# Mutating a minibinder against glucose-1-phosphate adenylyltransferase

The target is glucose-1-phosphate adenylyltransferase from a Verrucomicrobiota bacterium.

Target sequence: MDVTNELPKFNFFDMSAPVFSRPRFLPASKINGAIIDHAVISDGCILNRATITHSIVGVRCFVGAGTLLDRSILLGSDYYESMESILENERLGRPRIGIGCNTKIDNTIVDKNARIGDNVVISPAGKPDKVDHPLYYIRDGIVIIPKNAVIPHGTII

Starting binder sequence: SYSEKEVRELAKRLKKVGEGEESDEEYIENAKEAAKFIIADPNGVKKIAHAVLELEEEEEKEEKKN

The predicted pose of the binder on its target:
């Protein structure tokens, strides 16, 4: 999986390999101008001019331009959102699955299929050690964004 | 610091978070503990990712065992 990112990460010759091997169905991650340091990036991600440090990025994650992700875990998503759904959510002002643009996230775990908008700030800094909110939890300096949560554009946690 | 055994247990907790079958209290605790490790250990990302891969390899062996 560590060859060039210019082509989809699959090999037609590998598809002729022994019957017990299946080709991977997720593409290699697409990285467009991102800065990545001390991070693990899973397959199928789209990372656009984001800065990602000391973090785990799970499968099929979308991270928008200008976003800063630090000391965080993104569990990824179970499927790619269709273009029709993305455009409809854009029209409605609702985030797509993934992380929007110009968002800042630190000390956070984001569960699967969460929708985090543009211009969002997620950090435990300055908050109590225990918070229960309909959209998130805080525990001992960790923000927990549960499965399928929708964090609207412009939210400051 | 965290031992290999502790990192492995944290990897199990992280995998459970992704599966979504826990009670709310267990879910919160697992998510919190996995994230705290990454923050506390400068190599936490690498260590927990490695442990997750080891668990997945073991699961594949168990699935093929007759």
């Amino acid at each position: 999986m560590d060859v060039t990112n210019e082509l989809p990460k699959f090999n037609f010759f590998d598809m002729s390999a022994p019957v017990f091997s299946r080709p991977r169905f997720l593409p290699a991650s697409k990285i467009n101008g991102a800065i990545i340091d001390h991070a693990v990036i899973s397959d199928g991600c789209i990372l656009n001019r984001a800065t990602i440090t000391h973090s785990i990025v799970g499968v099929r994650c979308f991270v928008g331009a200008g976003t800063l992700l630090d000391r965080s875990i993104l569990l990824g998503s179970d499927y790619y959102e269709s273009m029709e759904s993305i455009l409809e959510n854009e029209r409605l002002g609702r985030p797509r699955i993934g992380i929007g643009c110009n968002t800042k996230i630190d000390n956070t775990i984001v569960d699967k299929n969460a929708r985090i908008g543009d211009n969002v700030v997620i950090s435990p800094a300055g908050k109590p050690d225990k918070v229960d909110h309909p959209l998130y939890y805080i525990r001992d300096g960790i923000v927990i964004i549960p499965k399928n949560a929708v964090i609207p554009h412009g939210t400051i946690i | 610091s965290y031992s290999e055994k502790e990192v492995r247990e944290l990897a199990k907790r992280l995998k459970k978070v992704g599966e979504g079958e826990e009670s709310d209290e267990e879910y919160i605790e697992n998510a919190k503990e996995a994230a705290k490790f990454i923050i506390a250990d400068p190599n936490g990302v690498k260590k927990i990712a490695h442990a997750v891969l080891e668990l997945e390899e073991e699961e594949e062996k168990e699935e093929k065992k007759n």

Every structure and every effect on binding here is a computed prediction rather than a measurement.

## Round 1: G18→S

Assume G18→S is introduced into the starting binder, our first reference. Is binding predicted to drop?

Yes, it is predicted to drop. G18, in the binder's first helix, makes a backbone hydrogen bond to target K147. Serine loses that bond and only grazes target L75, K112 and K147. Binder I28 gains a contact with target I144, apparently too little to compensate.

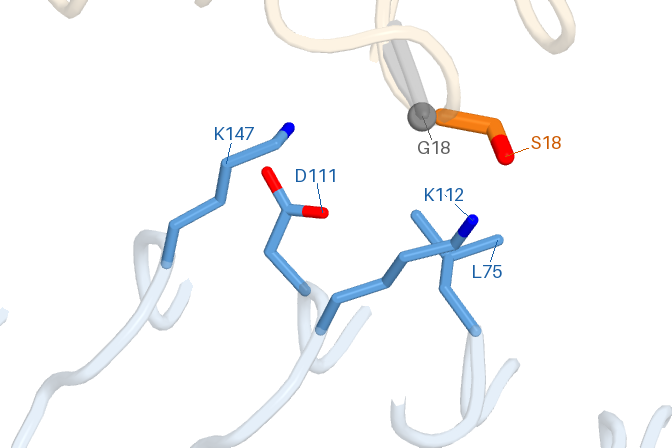
G18→S, with the old side chain in gray, the new one in orange, and target L75, D111, K112 and K147 in blue. These views use one predicted model apiece and draw its polar contacts as dashes; the text follows the consensus of the predictions, so the two can differ.

## Round 2: G18→S and S23→I

Is the variant with G18→S and S23→I expected to bind less well than the reference?

No, it is expected to bind better. The binder's loop residue S23 has no lasting contact, whereas isoleucine lays its hydrophobic side chain against target Y137 and P146. S18 now keeps the backbone bond to target K147 and adds a hydrogen bond to K112, though binder V17, Y27 and A49 lose some packing. Since G18→S alone is unfavorable, the gain points to I23. Both mutations enter the reference.

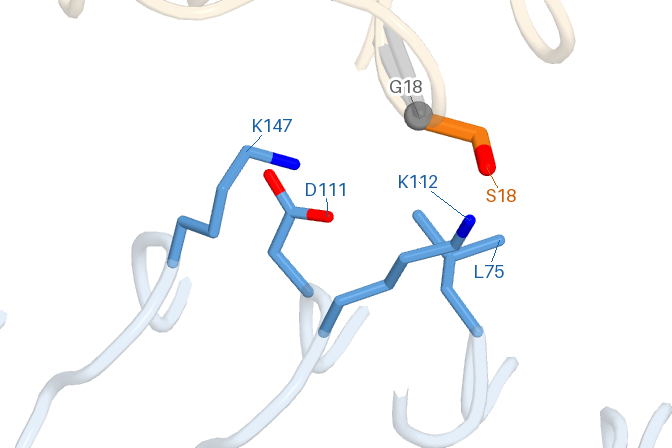
G18→S beside target L75, D111, K112 and K147.

## Round 3: V17→K and I38→V

Is the variant with V17→K and I38→V predicted to bind more strongly?

No, it is predicted to bind far more weakly. In the reference, binder V17 brushes target L75, D111 and K147, while I38, in the second helix, rests on target I56 and I73. The variant cannot be placed reliably, so its contacts are unknown. Either a charge beside a leucine or a shortened hydrophobic side chain could be responsible.

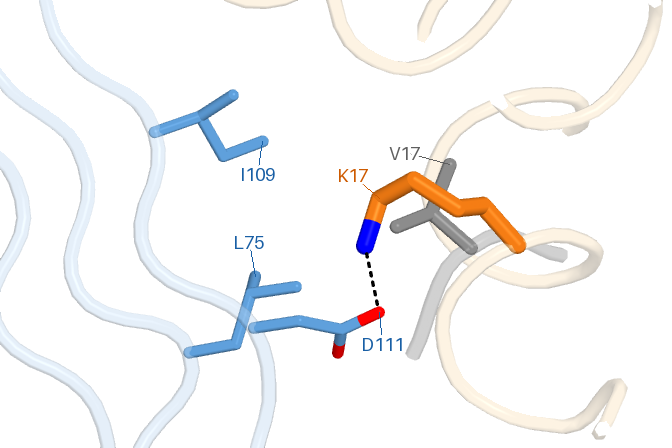
V17→K beside target L75, I109 and D111.

## Round 4: E57→R

If the reference acquires E57→R, which way does predicted binding move?

Upward, most likely. Position 57 lies in the binder's third helix and makes no sustained target contact as either glutamate or arginine. Binder A49 regains its packing against target V40, but the contacts do not show why reversing this charge helps. R57 is carried forward.

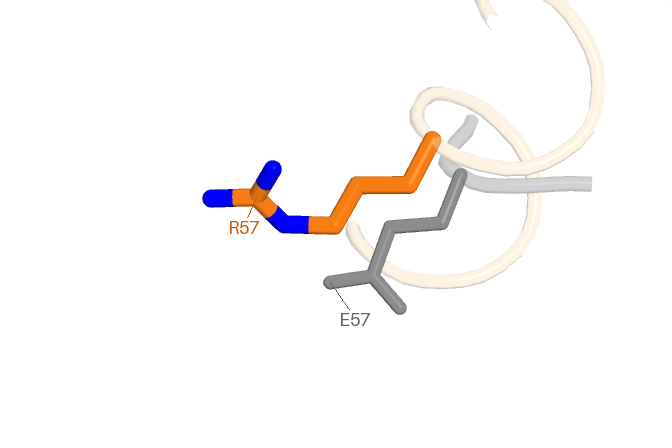
E57→R, with no target residue near enough to be drawn.

## Round 5: S18→R

Relative to the reference, is the S18→R variant modelled as a tighter or a looser binder?

Looser, in the prediction. Arginine leans on target L75 but gives up serine's hydrogen bonds to K112 and K147. Binder G20 takes over a backbone bond to target K147, while binder L14 and K32 lose packing against target I73 and D140, respectively. A long, positive side chain may be poorly suited to a site beside two lysines.

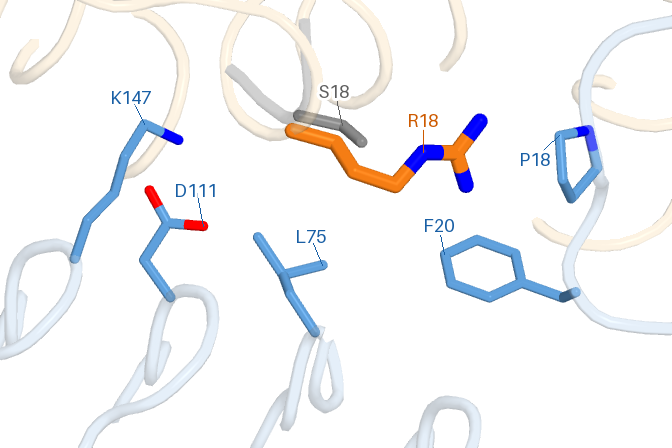
S18→R, with the old binder laid onto the new pose, beside target P18, F20, L75, D111 and K147.

## Round 6: L14→F and S18→A

Suppose L14→F and S18→A arrive together. Is binding predicted to fall?

Yes, it is predicted to fall steeply. In the first helix, phenylalanine meets target I73 and L75 just as leucine does. Alanine has no hydroxyl, and position 18 loses its bonds to target K112 and K147. Binder G20 and Y27 gain contacts, while A49 comes away from target V40. The lost bonds or the bulkier ring could explain the decline, and this pair does not separate them.

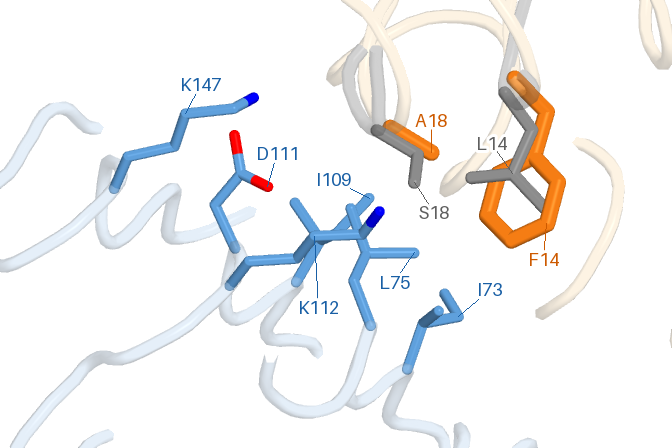
L14→F and S18→A among target I73, L75, I109, D111, K112 and K147.

## Round 7: I48→E and A49→N

Does the variant with I48→E and A49→N bind less well than the reference in the prediction?

Yes, far less well. In the reference's third helix, I48 lightly touches target I56 and A49 sits against target V40. No dependable arrangement emerges for the variant. Charged and polar groups are costly to bury against hydrocarbon side chains, a plausible problem for either mutation.

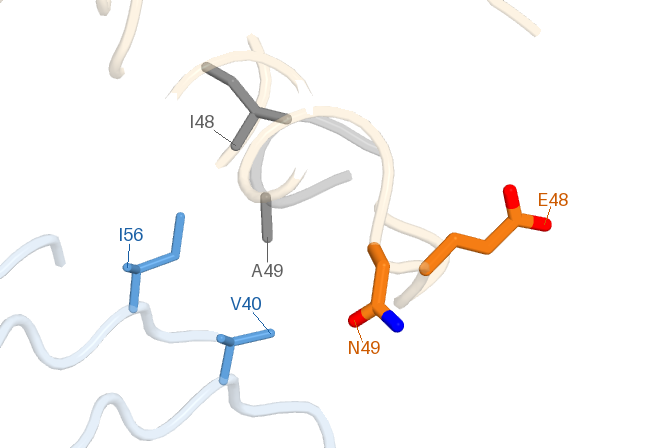
I48→E and A49→N, laid onto the earlier design's pose, beside target V40 and I56.

## Round 8: V45→L

Is the V45→L variant predicted to hold the target more strongly?

No, its predicted hold is much weaker. V45, in the third helix, nestles among target A39, V40, H54, S55 and I56, and leucine keeps only V40 and I56. Farther away, binder L14 and K32 lose some packing and G20 gains a backbone bond to target K147. The site seems shaped for compact valine, and the longer leucine may nudge the whole binder.

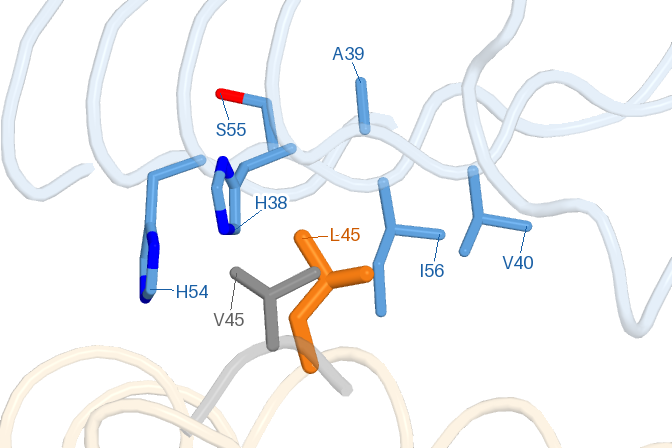
V45→L among target H38, A39, V40, H54, S55 and I56.

## Round 9: I39→L

If the reference takes on I39→L, in which direction is binding expected to go?

Downward, most likely. I39, in the second helix, lies against target R71 and N107. Leucine retains both and also reaches target I142, so the contacts do not explain the decline. Isoleucine's branching close to the backbone may simply fit better.

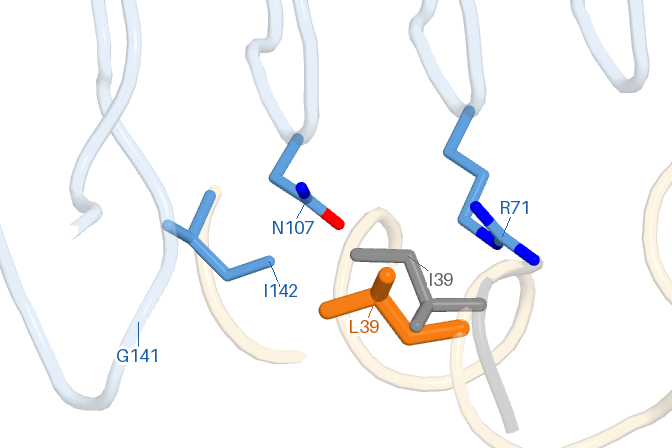
I39→L beside target R71, N107, G141 and I142.

## Round 10: S18→G

Compared with the reference, is the S18→G variant predicted to be tighter or looser?

Neither; its predicted affinity is about the same. Glycine preserves the backbone bond to target K147 but loses the bond to K112, and binder Y27 loses its packing against target P146. The K112 bond thus seems dispensable here, which supports crediting I23 in round 2. The reference keeps S18.

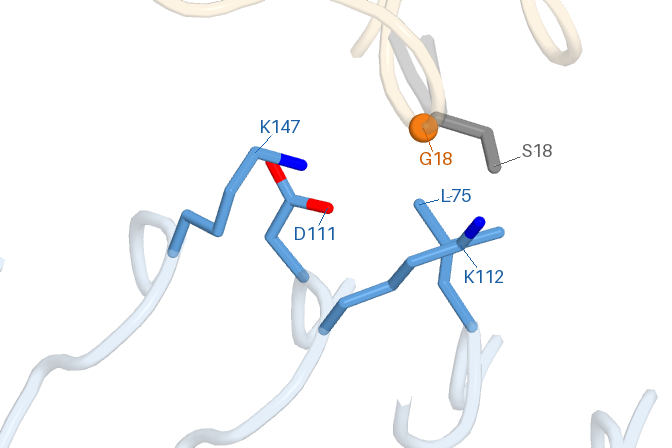
S18→G beside target L75, D111, K112 and K147.

## Round 11: K32→W

Assume K32→W is introduced. Is binding predicted to drop?

Yes, a large drop is predicted. K32, in the second helix, runs along target R139, D140 and I142 and forms a salt bridge with D140. Tryptophan still meets R139 and I142 but loses D140, and binder K36 slips off target I142. An aromatic ring evidently does not substitute for the charge pair, and its bulk may add to the cost.

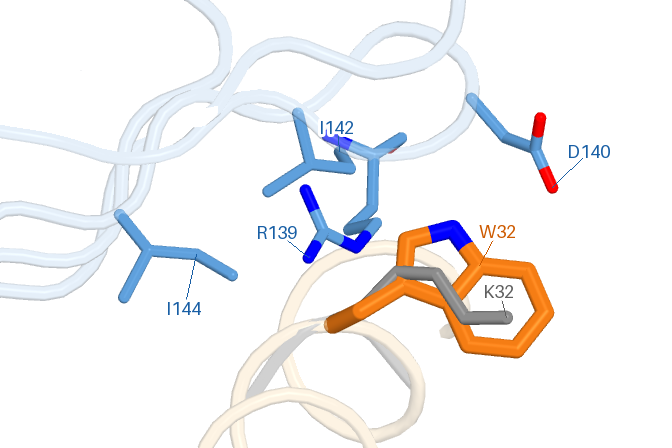
K32→W beside target R139, D140, I142 and I144.

## Round 12: K36→R

Is the K36→R variant expected to bind less well than the reference?

No, it is expected to bind about as well. Binder K36, one helical turn beyond K32, touches target I142. Arginine keeps that contact and the positive charge, and also packs against target D140 and hydrogen-bonds to its backbone. These additions bring no clear benefit, so K36 stays.

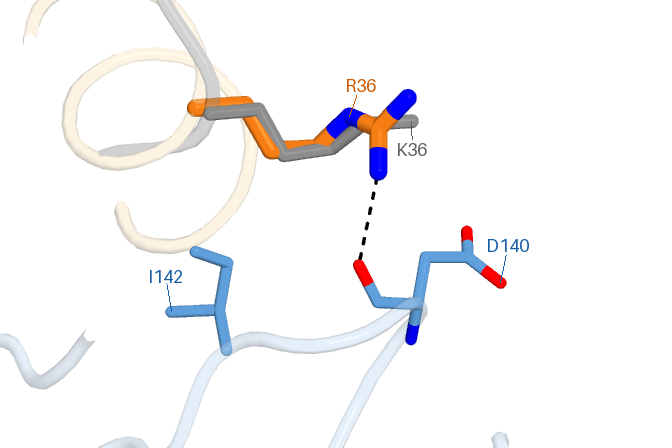
K36→R beside target D140 and I142.

## Round 13: I48→L

Is the I48→L variant predicted to bind more strongly?

Yes, the prediction is stronger binding. Binder I48 only skims target I56, whereas leucine settles against it, although binder L14 loses its contact with target I73. Leucine branches farther from the backbone, which probably brings its methyl groups closer to this hydrophobic surface. L48 joins the reference.

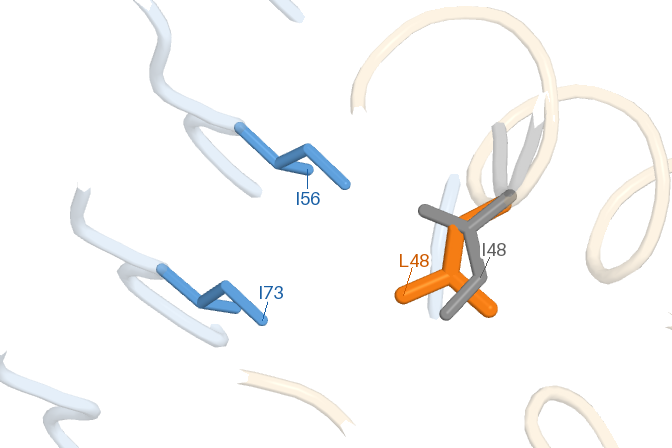
I48→L beside target I56 and I73.

## Round 14: K32→L and E56→K

If the reference acquires K32→L and E56→K, where does predicted binding go?

Most likely far downward. L32 retains target R139 and I142 but cannot form the salt bridge with D140. In the third helix, E56 grazes target F20 and S21, while K56 has no stable contact. Binder K36 picks up a bridge to target D140 and V17 meets target L75, but binder E25 loses its bridge to target R139, along with an unfavorable approach to D132. Round 11 makes losing K32 the likelier cause, though E56→K may contribute.

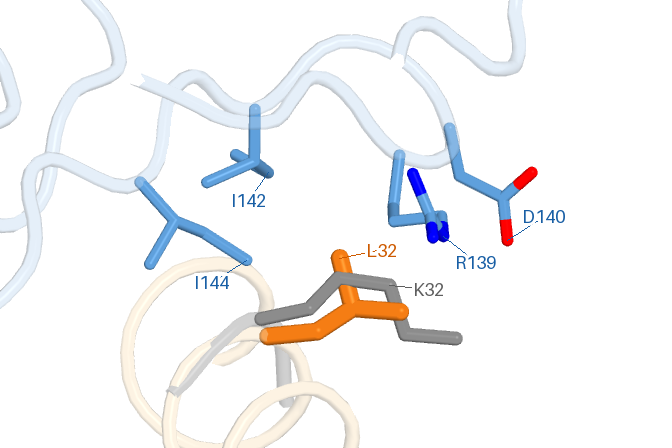
K32→L beside target R139, D140, I142 and I144.

## Round 15: S18→L and I39→L

Is the variant with S18→L and I39→L modelled as tighter or looser than the reference?

It is modelled as much looser. L18 trades the hydrogen bonds to target K112 and K147 for packing against L75 and K112, and binder G20 bonds to K147 instead. L39 again adds target I142, while binder I38 exchanges target S72 for I56. I39→L alone costs less in round 9, suggesting that L18 adds harm, although the reference has since changed.

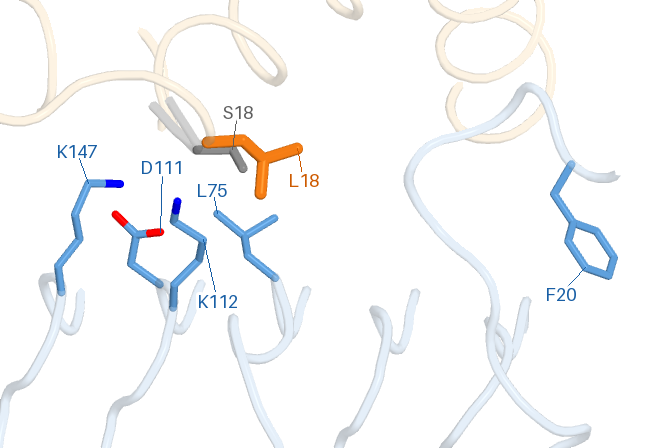
S18→L beside target F20, L75, D111, K112 and K147.

## Round 16: I28→P

Suppose I28→P is introduced. Is binding predicted to fall?

Yes, a steep fall is predicted. Binder I28 rests on target Y137 and R139, and the proline variant has no trustworthy placement. Proline lacks the amide hydrogen that a helix needs, so it probably distorts the second helix as well as removing a packing side chain.

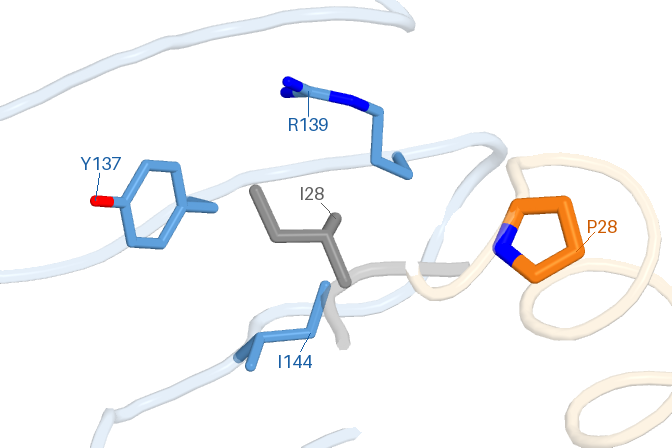
I28→P, laid onto the earlier design's pose, beside target Y137, R139 and I144.

## Round 17: A31→M and R57→E

Is the variant with A31→M and R57→E computed to bind less well than the reference?

No, it is computed to bind about as well. A31, in the second helix, contacts target I109 and I144, and methionine extends to L75 and D111 too. Position 57 remains away from the target. Binder V17 and S18 lose hydrogen bonds to target K147 and K112, respectively, while K36 gains one to the backbone of target D140. Methionine might offset the reversal of round 4, but it is never tested alone. The reference is unchanged.

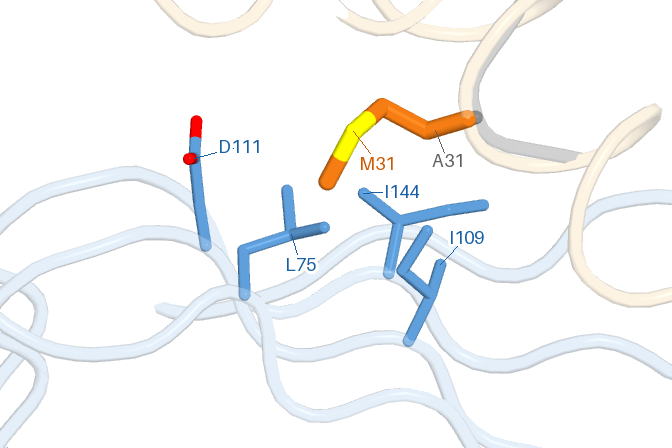
A31→M among target L75, I109, D111 and I144.

## Round 18: Y27→F and L53→P

Is the variant with Y27→F and L53→P predicted to bind more strongly?

No, far weaker binding is predicted. Binder Y27 hydrogen-bonds to target D111 and packs against it and P146, while binder L53 touches target A17. The variant's position on the target is too uncertain to read contacts from. Phenylalanine removes a hydrogen-bonding hydroxyl and proline may break the third helix, so either could be at fault.

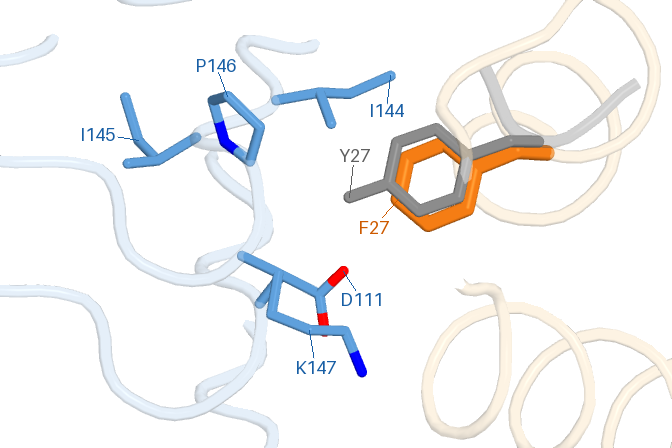
Y27→F beside target D111, I144, I145, P146 and K147.

## What the predictions favor

The best design is the reference from round 13. It carries G18→S, S23→I, I48→L and E57→R, has a confidently modelled interface, and is predicted to bind far better than the start.

Final binder sequence: SYSEKEVRELAKRLKKVSEGEEIDEEYIENAKEAAKFIIADPNGVKKLAHAVLELEREEEKEEKKN

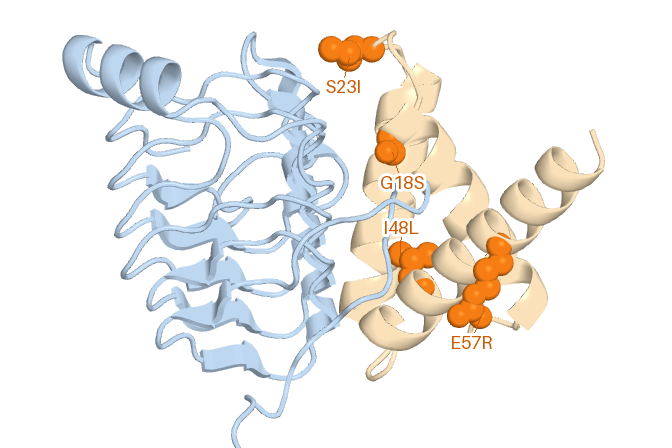
The final complex, with the target in pale blue, the binder in pale orange, and side chains that differ from the start as orange spheres.

The predictions favor hydrophobic side chains of particular shapes: isoleucine at binder position 23 against target Y137 and P146, compact valine at 45 against target V40, I56 and their neighbors, leucine at 48 against target I56, and isoleucine at 39 beside target R71 and N107. Binder L14, Y27, I28, A31, I38 and A49 also line the interface, though their individual requirements are less certain.

Among polar features, they favor lysine at binder position 32, paired with target D140. With I23 present, position 18 accepts serine or glycine, both keeping the backbone bond to target K147. Position 36 takes lysine or arginine, and arginine at 57 is favored for reasons the contacts leave open.

They argue against leucine at binder positions 39 or 45, large side chains at 18, and removing the charge at 32. Proline within the helices also looks risky, as do polar residues at 48 and 49, at least when introduced together.